The target was an agmatine deiminase family protein from Pseudomonadota.

Target sequence: MAFGAEESIWGAELLPVVQQNLATIARTIAHYEPVSMLVRESEYDLARQMVGDKVELVVADLNDLWMRDTGPVFVMTQQGQKAAVDFNFNGWGNKQQHNHDAKVAKLVASKAGVKLLNTRLVLEGGGIEVDGQGTAIITESCTLNKNRNPGISKAEFEDWLMPLLGLNKIIWLPGIKGKDINAMLDFLAY

Starting minibinder sequence: LPPFQSVDSTVEELVEIAGDYTEAEIEAIRAYLEEMEKRLPKEAMNVVVAALRIHALRRLAERQRQ

Predicted starting complex, target first:
């Protein structure tokens, strides 16, 4: 998780409410499984106070809180080893500053002690749902546009993606232009 | 933060926060909450609601920046 909400993005009025909801998620999940939360050094004490002692805090530079989209995608190699794919997070097509969040996938892969796999593809993890058996559901509006992968066809995207994630089938959803209800997909990643 | 109490009260809260959910989005959120309520204990529903609040707050924050 990431305690990365920032005033320039959320505004001074909404920021503490966002942080309270993040802390609720982290505290509650920590009752059931280990939770690591990325946090800026300047907010470490605030985050500790809000999440308690059961959450591991890891100091990192951050732009925002969307770890499903900024973090790596974990895969299994043919040798049965875990690896992490860096999908080059670019702020949902340069709509948001991402100079720190673009580095999160590499940081998380390093902390997990797994090999980092590089690709040219720009993709957010929130736009992918995998079944672990070679099938993925992918939203077209979040992947096949010019501000992520300019000039790529659906067939080319599949040719690059499927070997990388070990897929044999992609189910494409069209998405809602200008609106994204991927909250269900983002949440299911837990 | 208030714990999960009901689908209806949660939908009302999320609609008030976001301010711009369409009727299709409201129905999707309601259906999702109803399905999750059948499968999850109340404590886990608190996680679902907190995640949806953050998404609703994102919608509000984006409008305020425009």
């Amino acid at each position: 998780m990431a305690f990365g909400a920032e005033e320039s993005i959320w505004g001074a009025e909404l920021l503490p409410v966002v942080q309270q909801n993040l802390a609720t998620i982290a505290r509650t999940i920590a009752h059931y499984e280990p939770v690591s939360m990325l946090v800026r050094e300047s907010e470490y004490d605030l985050a500790r106070q809000m999440v308690g002692d059961k959450v591991e805090l890891v100091v990192a530079d951050l732009n925002d809180l969307w770890m499903r989209d900024t973090g790596p995608v974990f895969v299994m190699t043919q040798q049965g080893q875990k690896a992490a794919v860096d999908f080059n997070f670019n702020g949902w097509g340069n709509k948001q500053q991402h100079n720190h969040d673009a580095k999160v996938a590499k940081l998380v892969a390093s902390k997990a002690g797994v090999k980092l796999l590089n690709t040219r593809l720009v993709l957010e993890g929130g736009g992918i749902e995998v079944d672990g058996q070679g099938t993925a559901i992918i939203t077209e509006s979040c992947t096949l546009n010019k501000n992520r992968n300019p000039g790529i066809s659906k067939a080319e995207f599949e040719d690059w993606l499927m070997p990388l994630l070990g897929l044999n089938k992609i189910i494409w959803l069209p998405g809602i232009k200008g609106k994204d209800i991927n909250a269900m997909l983002d949440f299911l990643a837990y | 933060l208030p714990p999960f109490q009901s689908v209806d009260s949660t939908v009302e809260e999320l609609v008030e926060i976001a301010g711009d959910y369409t009727e299709a989005e409201i129905e999707a959120i309601r259906a999702y909450l109803e399905e999750m309520e059948k499968r999850l204990p109340k404590e886990a529903m608190n996680v679902v609601v907190a995640a949806l609040r953050i998404h609703a707050l994102r919608r509000l924050a984006e409008r305020q920046r425009q």

All structures and outcomes described here were computed, not measured.

## Round 1

Changing the binder's glutamate 25 to methionine, arginine 53 to methionine and arginine 58 to tyrosine was predicted to weaken binding. Arg53, on the binder's third helix, had hydrogen-bonded to target Asn21, and methionine kept the packing but lost the bond. Tyr58 lay against target Trp10 and Trp66, as arginine had. Position 25 left target Ile181, and binder Glu43 lost its hydrogen bond to target His31. The missing bonds may explain the decline. The starting sequence remained the working design.

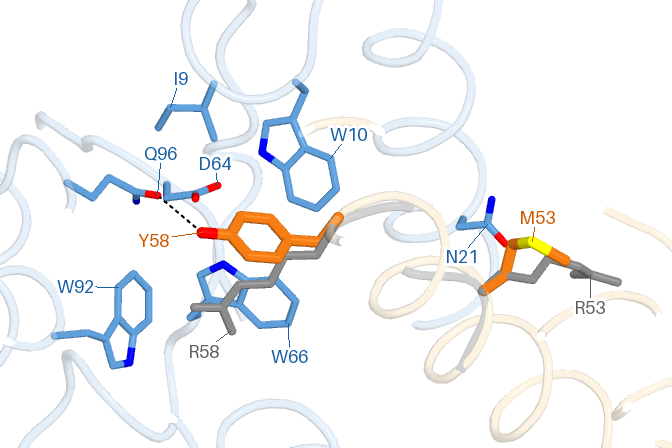
Arginine 58 to tyrosine and arginine 53 to methionine near target Trp10, Asn21 and Trp66, with old side chains gray, new ones orange and target residues blue. These views use one predicted model apiece and draw its polar contacts as dashes; the text counts only contacts that most of the models share.

## Round 2

Changing arginine 53 to histidine, isoleucine 54 to phenylalanine and leucine 60 to phenylalanine was computed to be highly detrimental to binding. The variant could not be placed reliably, so its contacts were unknown. Binder Ile54 had nestled among target Asn21, Leu22, Leu65 and Trp66, where a rigid ring may have been too bulky, though the other changes could also have contributed.

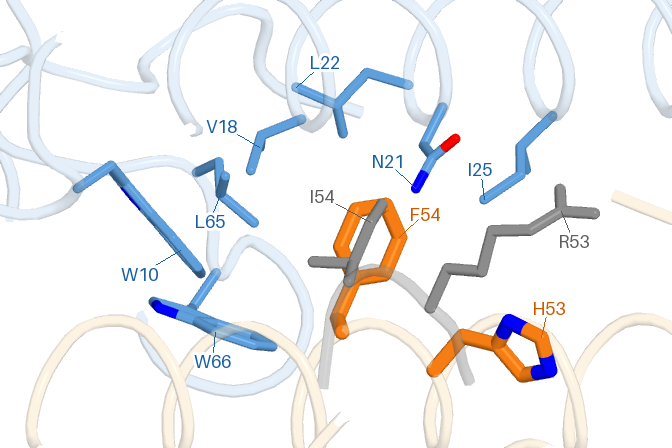
Isoleucine 54 to phenylalanine and arginine 53 to histidine, with target Asn21, Leu22, Leu65 and Trp66.

## Round 3

The variant with leucine 60 to arginine was predicted to perform better than the working design, and replaced it. Both side chains rested on target Leu14, so the contacts alone did not explain the gain. Arginine can lay its carbon chain along a leucine while leaving its charged tip in water, which may have suited this spot.

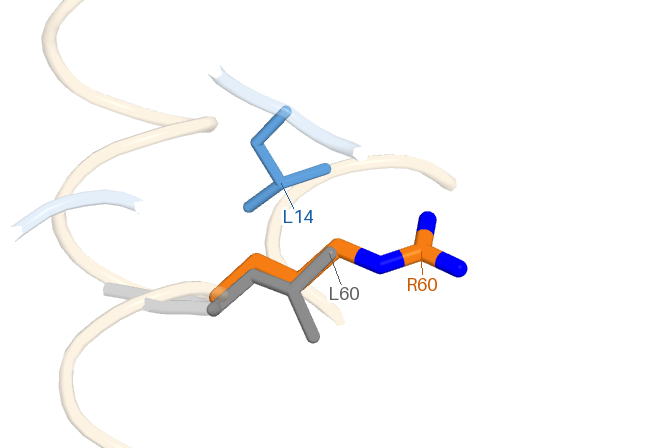
Leucine 60 to arginine beside target Leu14.

## Round 4

Next to the working design, the variant with histidine 55 to valine, leucine 57 to tryptophan and arginine 58 to serine was expected to bind far worse. No dependable bound structure emerged. Binder Leu57 had fitted among target Trp10, Leu14, Val17 and Val18, while His55 had met target Trp66 and Phe187. Tryptophan may have overfilled the first of these hydrophobic patches, but its effect was not isolated.

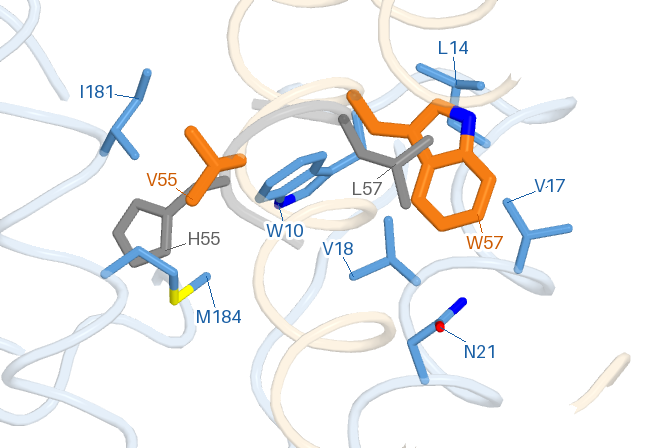
Leucine 57 to tryptophan and histidine 55 to valine, with target Trp10, Leu14, Val17, Val18 and Met184.

## Round 5

When histidine 55 to phenylalanine, leucine 57 to isoleucine and arginine 59 to methionine were introduced, predicted binding weakened sharply. Positions 55 and 57 kept their partners, and Met59 removed a positive charge near target Lys179. However, the binder shifted. Its Ile54 reached target Trp10, while its Tyr32, Val47 and Arg65 lost their packing against target Leu188, Ile29 and Ile9, respectively. Isoleucine branches closer to the backbone than leucine, so shape may have mattered as much as hydrophobicity.

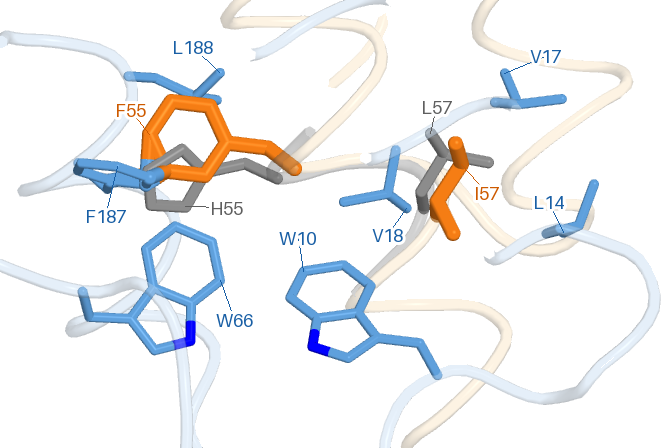
Leucine 57 to isoleucine and histidine 55 to phenylalanine, with target Trp10, Leu14, Trp66 and Phe187.

## Round 6

Changing alanine 24 to arginine, valine 48 to proline and arginine 58 to serine was predicted to strengthen binding, and all three entered the working design. The small Ser58 still met target Trp10 and Trp66, Arg24 grazed target Ile176, and Pro48 had no lasting partner. Binder Ala44 gained contact with target Tyr32, while binder His55 left target Trp66. No single change could be credited, but Ser58 was evidently tolerable, which pointed toward its companions as the trouble in round 4.

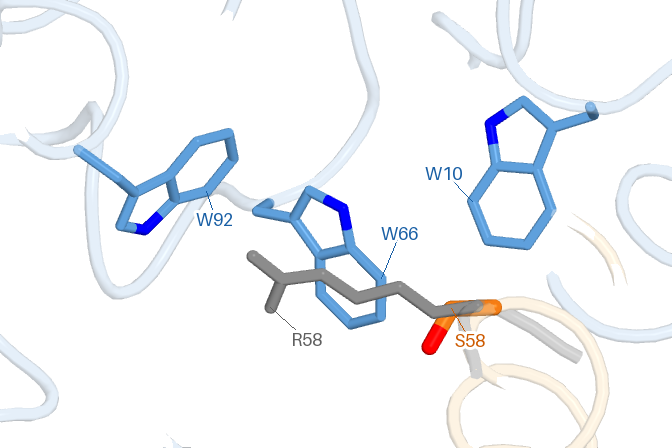
Arginine 58 to serine beside target Trp10, Trp66 and Trp92.

## Round 7

Changing glutamate 12 to arginine, methionine 36 to arginine and proline 41 to serine was computed to be roughly neutral for binding. Positions 12 and 36, on the first and second helices, made no consistent target contact before or after. In a binder loop, Ser41 brushed target Tyr32 as proline had. Binder Ala44 lost its contact with that tyrosine at little apparent cost. The changes were not kept.

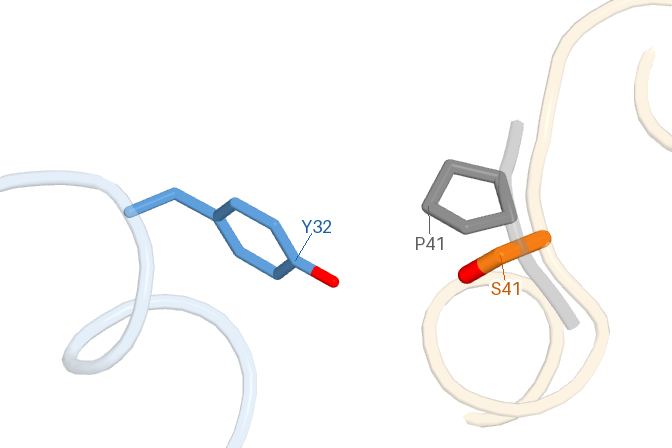
Proline 41 to serine beside target Tyr32.

## Round 8

The variant with glutamine 5 to threonine, glutamate 23 to proline and proline 41 to serine was predicted to perform on par with the working design, and was set aside. Positions 5 and 23 did not engage the target, and Ser41 again only skimmed it. Target Leu188 traded binder Tyr32 for Ala51 and Ile54, among other rearrangements that apparently balanced out.

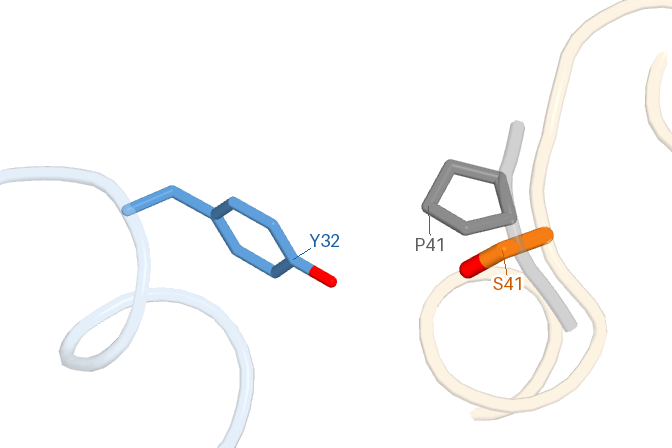
Proline 41 to serine, shown with target Tyr32.

## Round 9

Compared with the working design, the variant with isoleucine 29 to histidine, glutamate 43 to asparagine and arginine 53 to glutamine was expected to bind much worse. Its placement was too uncertain to read contacts from. Binder Ile29 had leaned on target Met184, while Glu43 and Arg53 had hydrogen-bonded to target His31 and Asn21. The shorter, uncharged amides may have been unable to maintain those bonds.

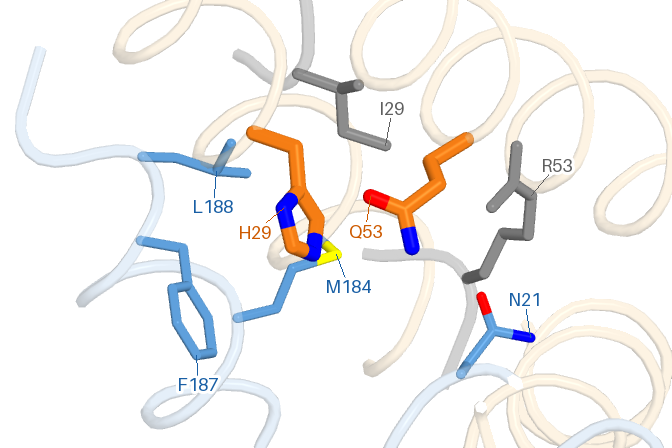
Isoleucine 29 to histidine and arginine 53 to glutamine, overlaid on the earlier design's pose, with target Asn21 and Met184.

## Round 10

With arginine 24 to lysine, glutamate 35 to glutamine and arginine 65 to lysine introduced, predicted binding stayed about the same. Like arginine, Lys65 lay against target Ile9 and hydrogen-bonded to its backbone, suggesting that either long donor could serve. Lys24 lost a faint contact with target Ile176, and position 35 remained uninvolved. The working design was unchanged.

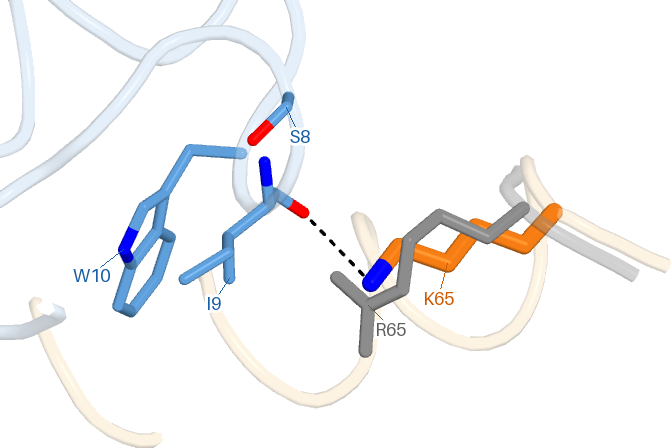
Arginine 65 to lysine beside target Ser8, Ile9 and Trp10.

## Round 11

Changing alanine 28 to valine, tyrosine 32 to isoleucine and glutamate 35 to leucine, all on the binder's second helix, was predicted to weaken binding. Binder Tyr32 had covered target Leu188, whereas Ile32 met target Leu185 instead. Val28 only grazed target Ile181, and Leu35 found no partner. Isoleucine's shorter reach may have cost more than the new contacts returned.

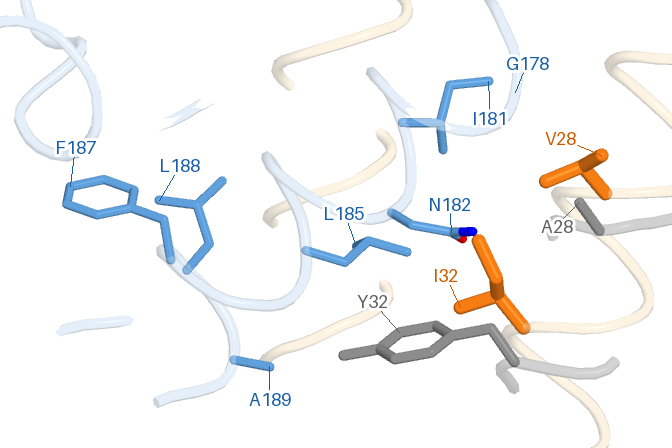
Tyrosine 32 to isoleucine and alanine 28 to valine, with target Ile181, Leu185 and Leu188.

## Round 12

Changing arginine 24, tyrosine 32 and histidine 55 each to methionine was computed to be about neutral for binding. Binder position 32 moved from target Leu188 to Phe187, and position 55 from target Met184 to Trp66 and Ala183. Met24 had no stable contact. Flexible methionines plausibly replaced the old packing with something comparable, but they were not carried forward.

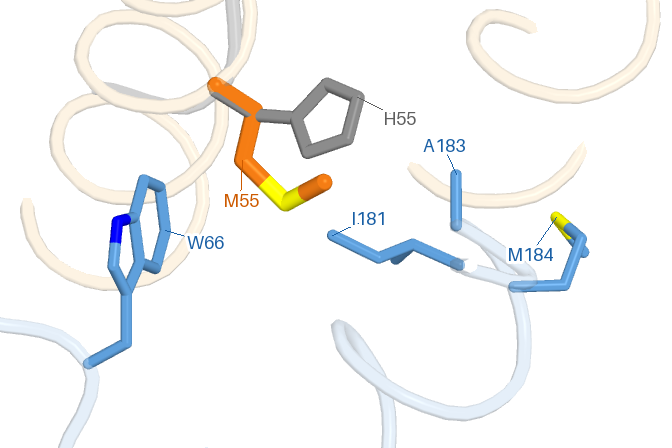
Histidine 55 to methionine among target Trp66, Ala183 and Met184.

## Round 13

The variant with isoleucine 54 to glutamine was predicted to perform far worse than the working design. This change alone left the binder without a credible position on the target. Ile54 had sat against target Asn21, Leu22, Leu65 and Trp66, a largely hydrophobic pocket. An amide buried there would probably shed its water without finding enough hydrogen bonds in return. Together with round 2, this suggested a need for a nonpolar side chain of moderate size.

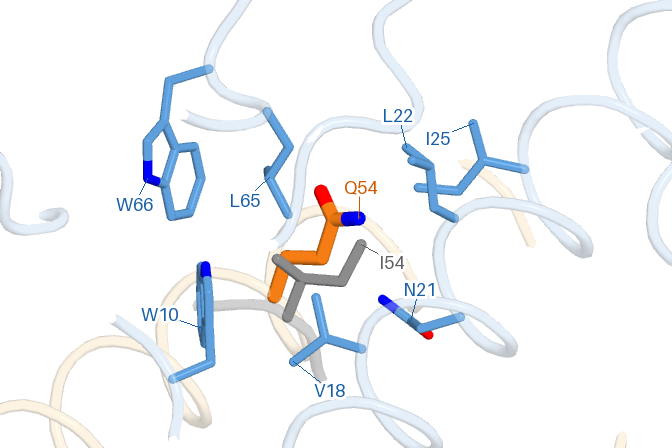
Isoleucine 54 to glutamine among target Asn21, Leu22, Leu65 and Trp66.

## Round 14

Next to the working design, the variant with arginine 39 to lysine, glutamate 43 to serine and alanine 50 to valine was expected to bind far worse. Binder Ala50 had lain against a target helix at Asn21, Thr24 and Ile25. Valine lost Thr24, perhaps because its bulk held the helices apart. Ser43 hydrogen-bonded to target Tyr32 instead of His31, and binder Tyr32 left target Leu188, so there were other possible causes. Position 39 stayed out of the interface.

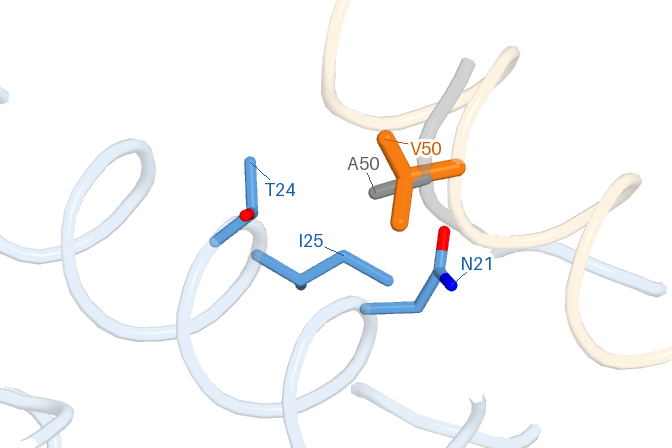
Alanine 50 to valine against target Asn21, Thr24 and Ile25.

## Round 15

When isoleucine 29 to glycine, leucine 57 to methionine and glutamate 62 to tyrosine were introduced, predicted binding improved, and all three joined the working design. Met57 kept leucine's partners, target Trp10, Leu14, Val17 and Val18. Gly29 gave up target Met184, Tyr62 made no persistent contact, and binder Ala50 lost target Thr24, so the contacts offered no clear explanation. Unbranched methionine may have adapted to its patch more readily than leucine, isoleucine or tryptophan.

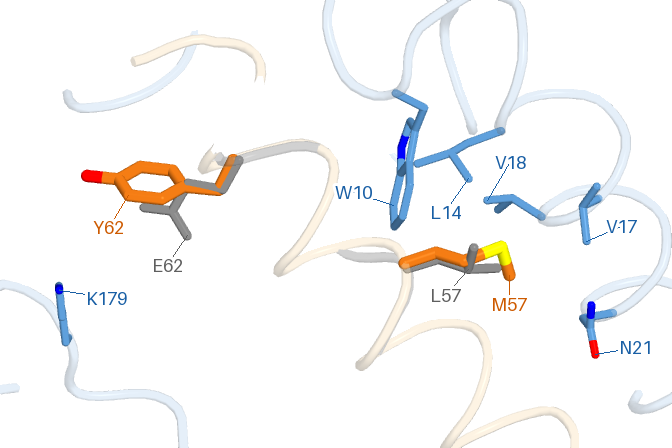
Leucine 57 to methionine and glutamate 62 to tyrosine, with target Trp10, Leu14, Val17, Val18 and Lys179.

## Round 16

Changing glutamate 25 to alanine, tyrosine 32 to tryptophan and leucine 52 to lysine was predicted to weaken binding greatly. The modelled complex was unreliable. Binder Leu52 and Tyr32 had rested on target Met184 and Leu188, while Glu25 no longer had a regular partner. A charge or a larger ring could each have disturbed this hydrophobic packing.

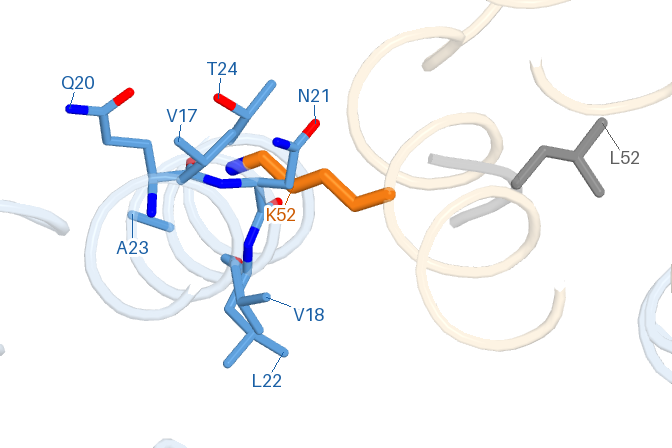
Leucine 52 to lysine, overlaid on the earlier design's pose, with target Val18, Asn21 and Leu22.

## Round 17

Changing glycine 29 to valine, tyrosine 32 to threonine and arginine 65 to leucine was computed to be detrimental to binding. Thr32 no longer reached target Leu188, and Val29 added no contact. Leu65 still touched target Ile9, but its side chain could not hydrogen-bond to the backbone. Binder Tyr62 gained packing against target Ile9 and hydrogen bonds to Asp64 and Trp66, apparently too little to compensate.

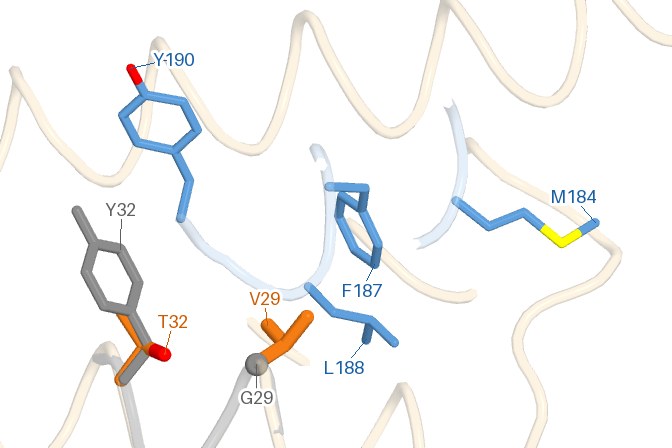
Tyrosine 32 to threonine and glycine 29 to valine, with target Met184, Phe187 and Leu188.

## Round 18

The variant with alanine 51 to methionine was predicted to perform about as well as the working design, and was not adopted. Alanine had only brushed target Ile25, whereas methionine settled against both Ile25 and Met184. There seemed to be room for a longer side chain, but filling it brought no computed advantage.

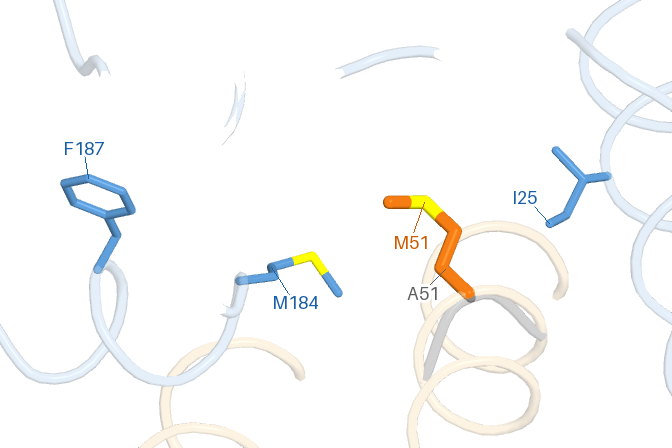
Alanine 51 to methionine beside target Ile25, Met184 and Phe187.

## The resulting design

The best design came from round 15, with a confidently modelled interface and far better predicted binding than the start. It carried leucine 60 to arginine from round 3; alanine 24 to arginine, valine 48 to proline and arginine 58 to serine from round 6; and isoleucine 29 to glycine, leucine 57 to methionine and glutamate 62 to tyrosine from round 15.

Final sequence: LPPFQSVDSTVEELVEIAGDYTEREIEAGRAYLEEMEKRLPKEAMNVPVAALRIHAMSRRAYRQRQ

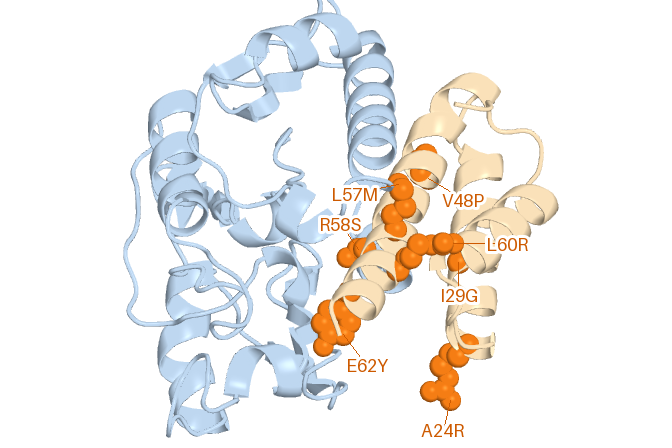
The whole final complex, with the target pale blue, the binder pale orange and side chains that differ from the start as orange spheres.

## What the predictions favored

The predictions favored a binder whose third helix presented well-fitted nonpolar side chains. The clearest case was Ile54, in the pocket formed by target Asn21, Leu22, Leu65 and Trp66. Methionine or leucine suited position 57, against target Trp10, Leu14, Val17 and Val18. Compact binder residues completed the face, with Val47 and Ala50 near target Ile25, and Ser58 and Ala61 near target Trp10. To one side, binder Leu52 and Tyr32 covered target Met184 and Leu188.

Long, positively charged side chains were favored around this core: Arg53 to hydrogen-bond with target Asn21, arginine or lysine at 65 to reach the backbone of target Ile9, and Arg60 beside target Leu14, the only improvement traced to a single change.

The predictions argued most directly against polar glutamine at binder position 54. Less certainly, since these changes came in groups, they disfavored large rings at 54 or 57, branching near the backbone at 32, 50 or 57, a charge at 52, and loss of the hydrogen bonds at 53 or 65.